Target, the excreted virulence factor EspC from Pseudonocardiaceae: MTDLSAAYEALRADAVRWDEAADALEEPRRALDGLHLGPPELSKWAVKAGLDQTYLQARTTMGDMIGKASETFRLISETLRQAADTYQREEEANLHTLKNTTK

Starting design, an 85-residue minibinder: NIAFKKQKELFKIMKPSIKNLKLLEKNGNAEEFEKFKEVVKSFVSITKSYLKAKKEEEEEDDDEEEEEEEEMLELQEELERKLDQ

Predicted structure:
Amino acid sequence: MTDLSAAYEALRADAVRWDEAADALEEPRRALDGLHLGPPELSKWAVKAGLDQTYLQARTTMGDMIGKASETFRLISETLRQAADTYQREEEANLHTLKNTTK
Amino acid sequence: NIAFKKQKELFKIMKPSIKNLKLLEKNGNAEEFEKFKEVVKSFVSITKSYLKAKKEEEEEDDDEEEEEEEEMLELQEELERKLDQ
Repeated sequence: MTDLSAAYEALRADAVRWDEAADALEEPRRALDGLHLGPPELSKWAVKAGLDQTYLQARTTMGDMIGKASETFRLISETLRQAADTYQREEEANLHTLKNTTK
Repeated sequence: NIAFKKQKELFKIMKPSIKNLKLLEKNGNAEEFEKFKEVVKSFVSITKSYLKAKKEEEEEDDDEEEEEEEEMLELQEELERKLDQ
């Protein structure tokens, strides 16, 4: 019984760590908003070499990955919390059943 | 030089984010992370070429500009190393 309590509390602790990972992505996500760069800011040579296109692709891909990572980490956290809640309810119900069957 | 500073800032965002983005790879998004690695390596490659061409076009102007360029090269090397781990 004590081991099961530690188990679902460990799930909740893991959920917090996933939320912290998602939180850590918020600052870089906002920083990308200020990093638009195009031909007016780039030399003619840089545009000819494809730096404008490669920079755009890098910034866009980074933003997409940050968004997917944050969403995924929040989902993992919520799933872990729901699992912990389910385990706790089932364990409490099992303890209640055991107490009622011992006369 | 706004363009150089923005390129360097993008590398500064990428480097610390790699740890968290690798967690995405392990949790069902390996194909997406592989695409990200390809894009980052392409970006590193072209920015190295840009820096080399810029140095060939310009004589060394001052020590501050050279320090900024060295910092960018260090960011690029560390980023490539982290992606290969």

The site on EspC is mostly helical. One side runs from target W18 through L25 and L32 into a loop carrying L35 and L37, and the other runs from W45 through Y55, M62 and M65 to F73 and I76. The binder lays two helices against this surface. Each trial edits the best design so far, called the baseline. All structures and outcomes here are computed predictions, and none has been checked by experiment.

Q: What does N27L do in the binder's first helix?

A: It is predicted to strengthen binding, and it joins the baseline. The asparagine rested against target I76. Leucine keeps that contact and adds target W18, although binder E32 loses touch with target M65. A nonpolar side chain probably suits the tryptophan and isoleucine better than an amide does.

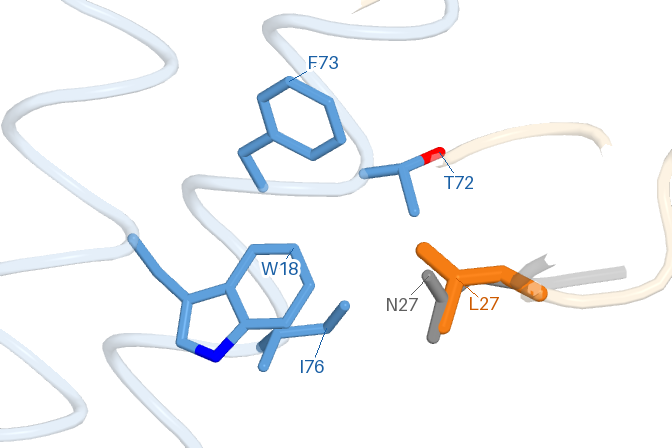
N27L beside target W18, F73 and I76, with the old side chain in gray, the new one in orange and target residues in blue. Throughout, dashed lines are the polar contacts of just the one model drawn; the text follows the consensus of the predictions, so the two can differ.

Q: How does E32Q, in the second helix, fare?

A: Predicted binding is reduced, so E32 stays. The glutamate forms a salt bridge with target K68, whereas the neutral glutamine leaves K68 and settles against target M65. The two side chains are similar in size, which points to the lost charge as the likely cost.

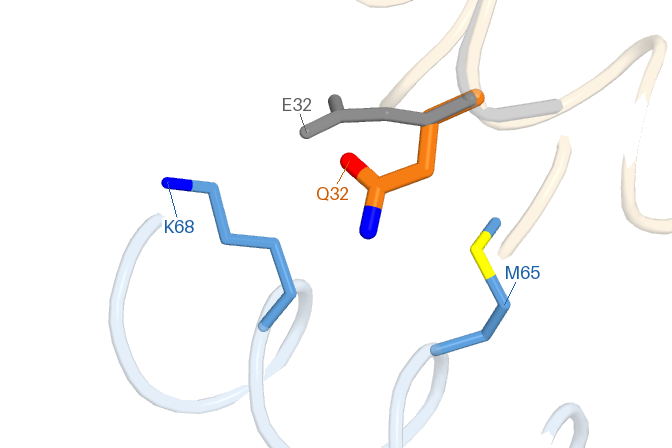
E32Q with target M65 and K68.

Q: What happens when L24Q and E57F are made together?

A: The result is a far poorer predicted binder, and neither edit is kept. In the baseline, L24 lies against target K68, A69 and T72, while binder E57 only grazes target W45. The edited binder cannot be placed reliably. Making a packed leucine polar is a plausible cause, but this trial cannot separate the two edits.

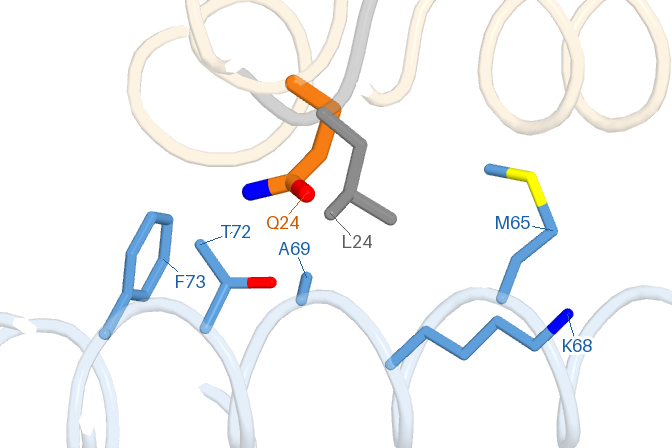
L24Q among target M65, K68, A69, T72 and F73.

Q: What is the effect of F43A in the second helix?

A: The predicted effect is negative, and F43 is retained. Its ring covers target T54, Y55 and A58, while alanine hardly reaches T54. The first helix also rearranges its contacts, with binder A3 and K6 both leaving target L37. The ring's bulk seems to help seat the binder as a whole.

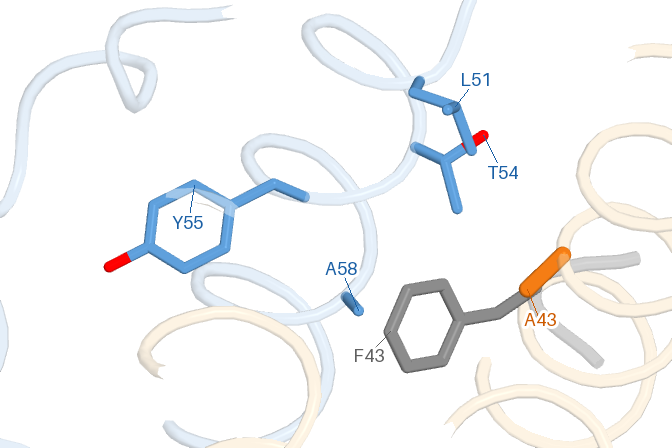
F43A with target L51, T54, Y55 and A58.

Q: And V39L, a turn earlier on that helix?

A: Predicted binding is much weaker, so the baseline keeps valine. V39 sits against target Q57, A58 and T61, and with leucine there is no trustworthy model of the complex. Both side chains are hydrophobic, so shape is the likelier problem: leucine branches farther from the backbone and may not fit here.

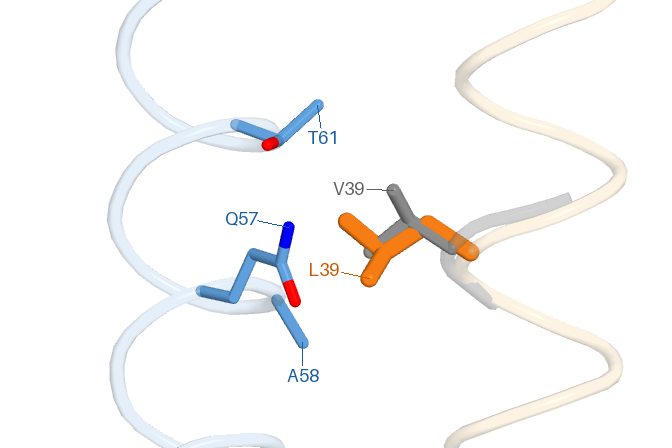
V39L facing target Q57, A58 and T61.

Q: What comes of S42T?

A: It is predicted to weaken binding and is dropped. Serine and threonine both just brush target T54 from the binder's second helix, so the contacts do not explain the difference.

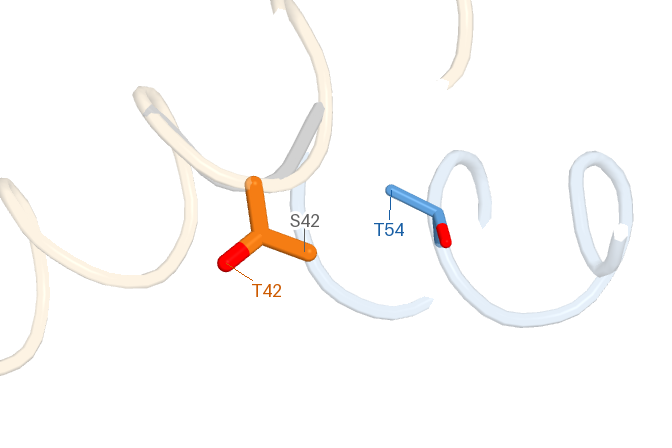
S42T next to target T54.

Q: How does A3F, near the binder's N terminus, turn out?

A: Predicted binding is sharply reduced, and alanine stays. Its methyl group meets L37 in the target's loop, whereas the phenylalanine version finds no dependable placement. There may be too little room for a ring, though without a reliable structure that remains a guess.

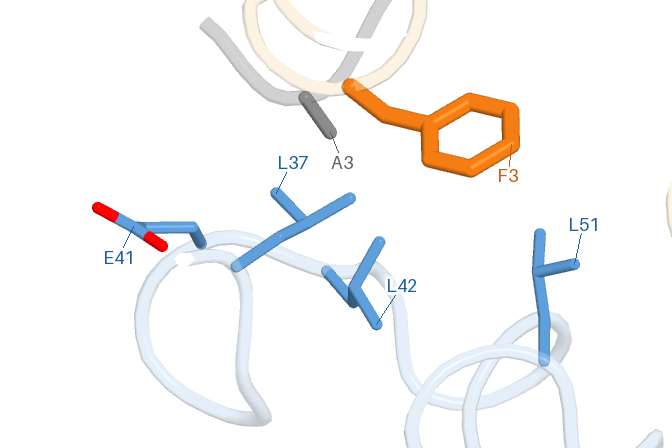
A3F with target L37, E41, L42 and L51.

Q: What does L24F do in the first helix?

A: Predicted binding is improved, and F24 enters the baseline. The ring keeps leucine's contacts with target K68, A69 and T72 and extends to M65 and F73. Binder L10 gives up target A58, but the broader packing against methionine and another aromatic ring probably outweighs that loss.

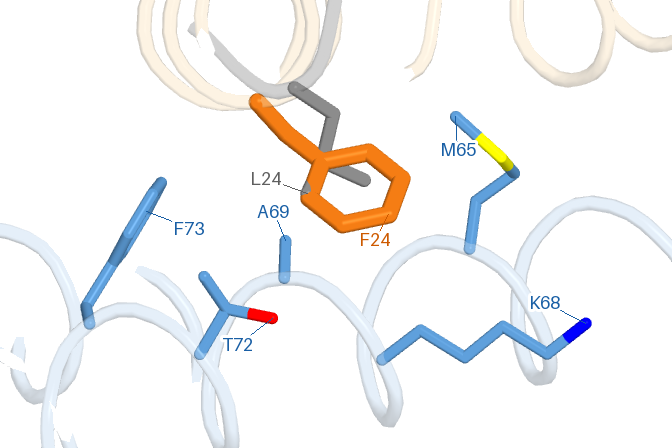
L24F among target M65, K68, A69, T72 and F73.

Q: What about Q7W, earlier in the same helix?

A: This is a much poorer predicted binder, and the edit is discarded. Glutamine touches target L51 and Y55. Tryptophan leaves L51 and spreads over target L35, L37, Y55, A58 and R59. Meanwhile binder K6, E9 and L10 lose target L37, L35 and Y55 respectively, and new contacts appear along the helix. The large ring may gain its reach by displacing its neighbours.

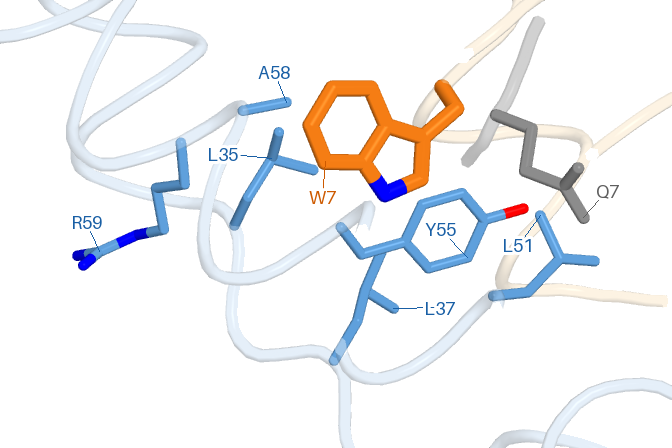
Q7W with target L35, L37, L51, Y55, A58 and R59.

Q: How does V39I compare with the baseline?

A: Predicted binding is essentially unchanged, so valine remains. Isoleucine meets the same target residues, Q57, A58 and T61, while binder I46 slips off target G50. Like valine, isoleucine branches right next to the backbone, which may be why it is tolerated where leucine is not.

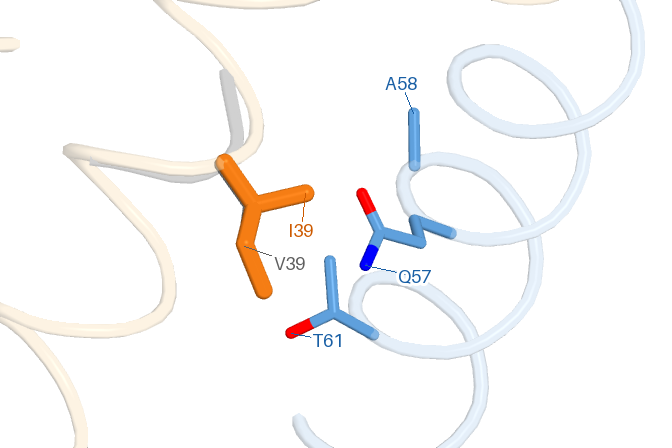
V39I facing target Q57, A58 and T61.

Q: What happens when Q7I and N20Y are made together?

A: The pair gives a better predicted binder, and both edits are carried forward. Isoleucine keeps target L51 and Y55 and adds L37, all good company for an aliphatic side chain. Farther along the first helix, N20 touched target L25 and hydrogen-bonded to the backbone of target A21. Tyrosine trades that bond for packing across target A21, A24 and L25. Either edit, or both, could account for the gain.

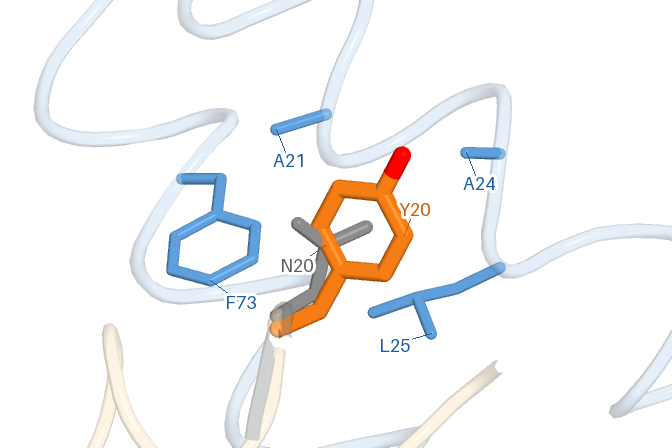
N20Y with target A21, A24, L25 and F73.

Q: What does V39I do on this updated baseline?

A: Again the predicted effect is about neutral, and the edit is not adopted. Contacts with target Q57, A58 and T61 persist, while binder I46 loses target G50 and binder K6 loses a salt bridge to target E41. The extra carbon appears to offer nothing useful.

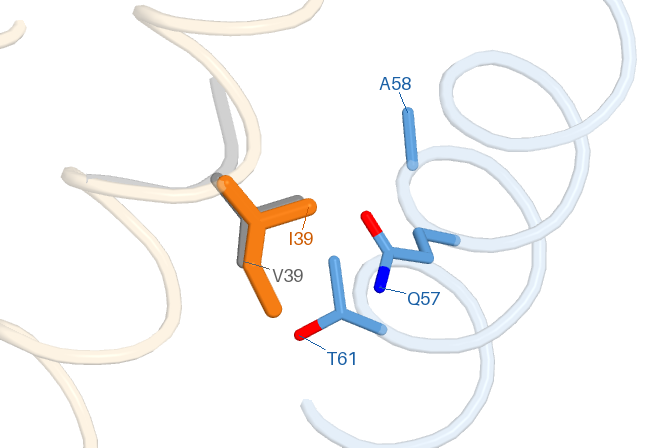
V39I on the updated baseline, with target Q57, A58 and T61.

Q: How does I7P fare?

A: Predicted binding is weaker, so I7 stays. Of isoleucine's partners, target L37, L51 and Y55, proline retains only a faint touch on Y55. Binder A3 and K6 lose contacts as well. Proline lacks the backbone NH that a helix uses for hydrogen bonding, so local distortion may add to the lost packing.

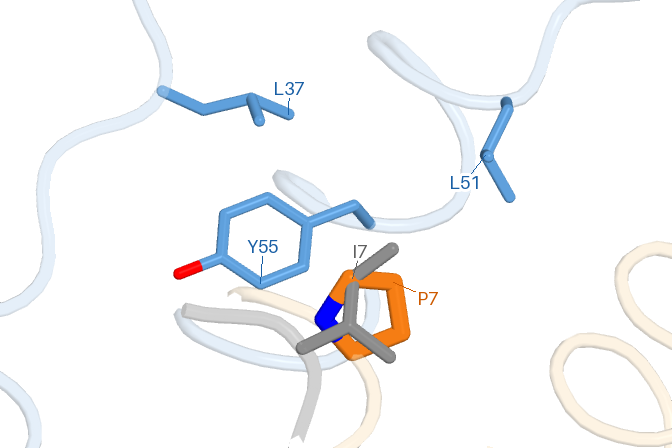
I7P beside target L37, L51 and Y55.

Q: What is the effect of S17T, midway along the first helix?

A: It leaves predicted binding about the same, and serine is kept. Serine lightly touches target L25, P28, M62 and I66, while threonine sits more firmly on M62 and I66. Binder I46 loses target G50, and the closer local fit brings no evident net benefit.

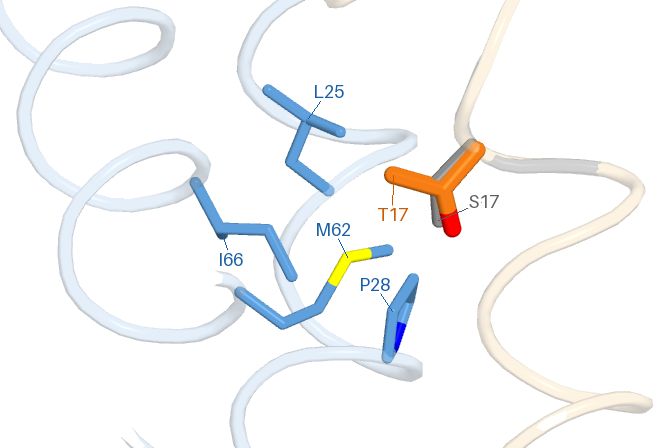
S17T among target L25, P28, M62 and I66.

Q: What comes of F33A in the second helix?

A: The edit is predicted to weaken binding and is set aside. Both side chains only skim target M65, but elsewhere binder K6, M14 and E32 lose their contacts with target E41, A58 and M65 respectively. The ring may act indirectly, perhaps by supporting the arrangement of the binder's helices.

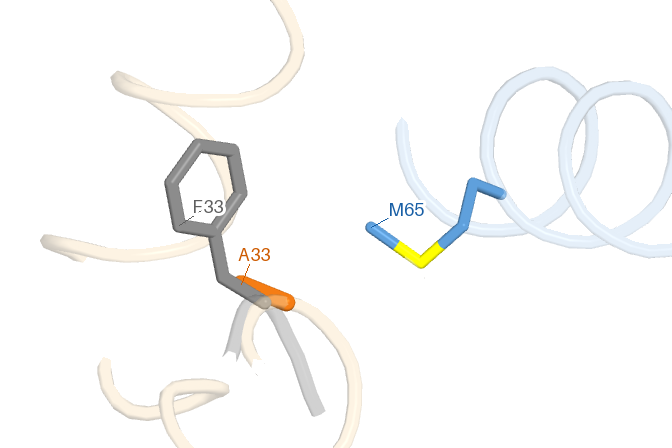
F33A near target M65.

Q: And E9N, in the first helix?

A: Predicted binding is about level with the baseline, which keeps E9. Either side chain lies against target L35, so this contact does not seem to need a charge. The salt bridge from binder K6 to target E41 disappears with little apparent cost.

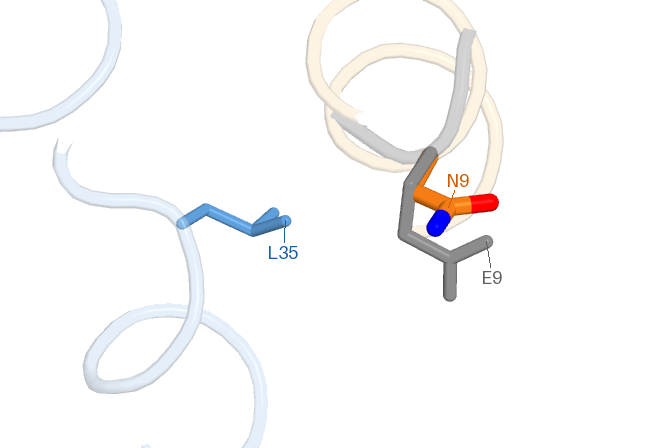
E9N next to target L35.

Q: How does F24E turn out?

A: The predicted effect is negative, and F24 remains. Glutamate keeps target A69 and T72 and even hydrogen-bonds to T72, but it gives up M65, K68 and F73. Neither that bond nor a new contact between binder L21 and target I66 appears to make up for the ring's packing.

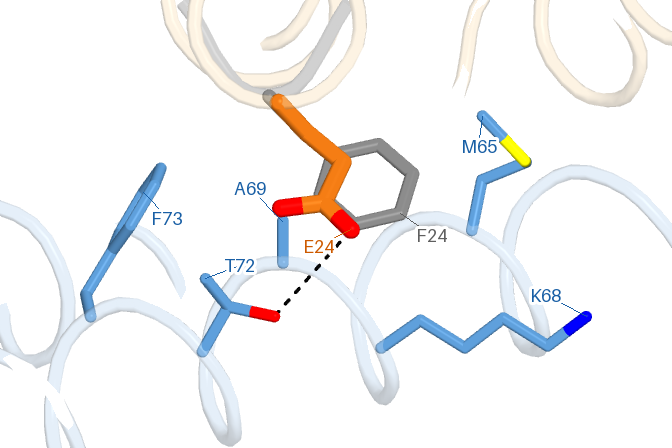
F24E with target M65, K68, A69, T72 and F73.

Q: What do L10A and E32D do in combination?

A: They make a poorer predicted binder, so neither is kept. L10 rests on target L35, Y55 and R59, while alanine scarcely reaches L35 and Y55, and nearby binder A3 and I7 lose contacts too. Aspartate at binder position 32 preserves the salt bridge to target K68 but loses the packing on M65 and K68. Both edits shorten a side chain, and either could be responsible.

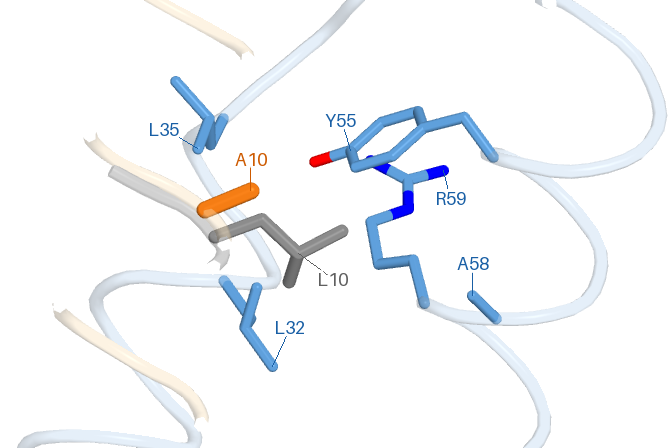
L10A with target L32, L35, Y55, A58 and R59.

Q: What does L21Q do in the first helix?

A: Predicted binding is greatly reduced, and leucine stays. L21 nestles against target M62 and M65, whereas glutamine makes no lasting contact with the target. The interface shifts, with binder L10 and I13 picking up target M62 while binder I7 and Y20 lose target L51 and A21. A polar amide is probably a poor match for this greasy methionine patch.

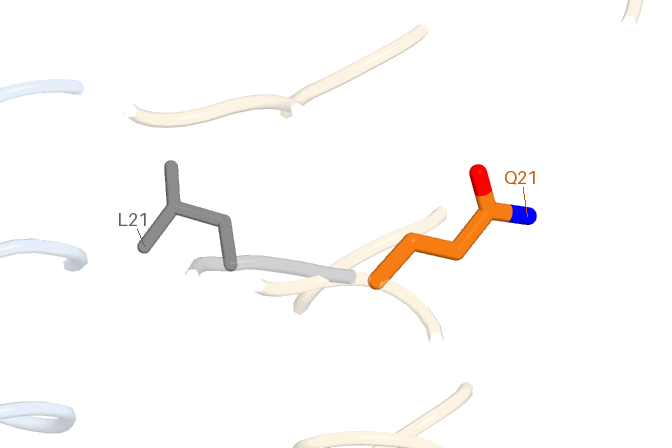
L21Q, with the old binder laid onto the new pose and no target residue close enough to be drawn.

The best design overall carries Q7I, N20Y, L24F and N27L. It is a far better predicted binder than the starting design, and its interface is modelled with confidence.

Final design: NIAFKKIKELFKIMKPSIKYLKLFEKLGNAEEFEKFKEVVKSFVSITKSYLKAKKEEEEEDDDEEEEEEEEMLELQEELERKLDQ

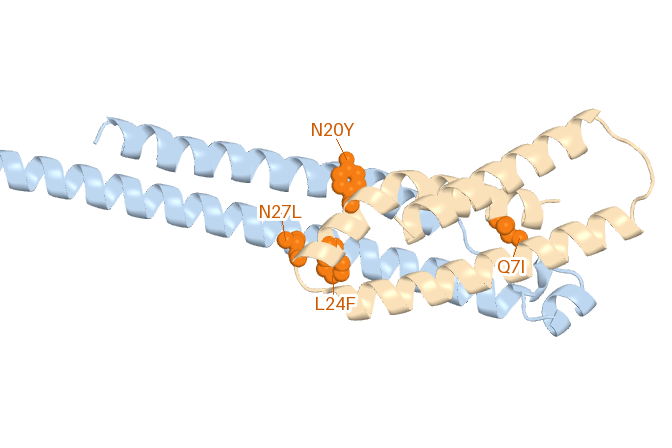
The final complex, with the target in pale blue, the binder in pale orange and the side chains changed by Q7I, N20Y, L24F and N27L as orange spheres.

Against EspC, the predictions favor a long hydrophobic face on the binder's first helix. That means leucine at 21 for target M62 and M65, an aromatic ring at 24 reaching from target M65 to F73, and leucine at 27 for target W18, F73 and I76. Binder I7 and Y20 are favored as a pair, the first meeting target L37, L51 and Y55 and the second target A21, A24 and L25. Binder L10 belongs to the same face, though its contribution is not isolated.

On the second helix, the predictions favor a ring at 43 over target T54, Y55 and A58, valine or isoleucine at 39, and glutamate at 32 opposite target K68. They also prefer keeping binder F33 and S42, despite their slight contact with the target. Binder positions 9 and 17 each tolerate a modest substitution.

The edits to avoid, by these predictions, are polar side chains at binder positions 21 and 24, large rings at 3 and 7, proline at 7, leucine at 39, and alanine in place of the rings at 33 and 43. Added hydrophobic bulk is expected to help binding only where its shape fits the target.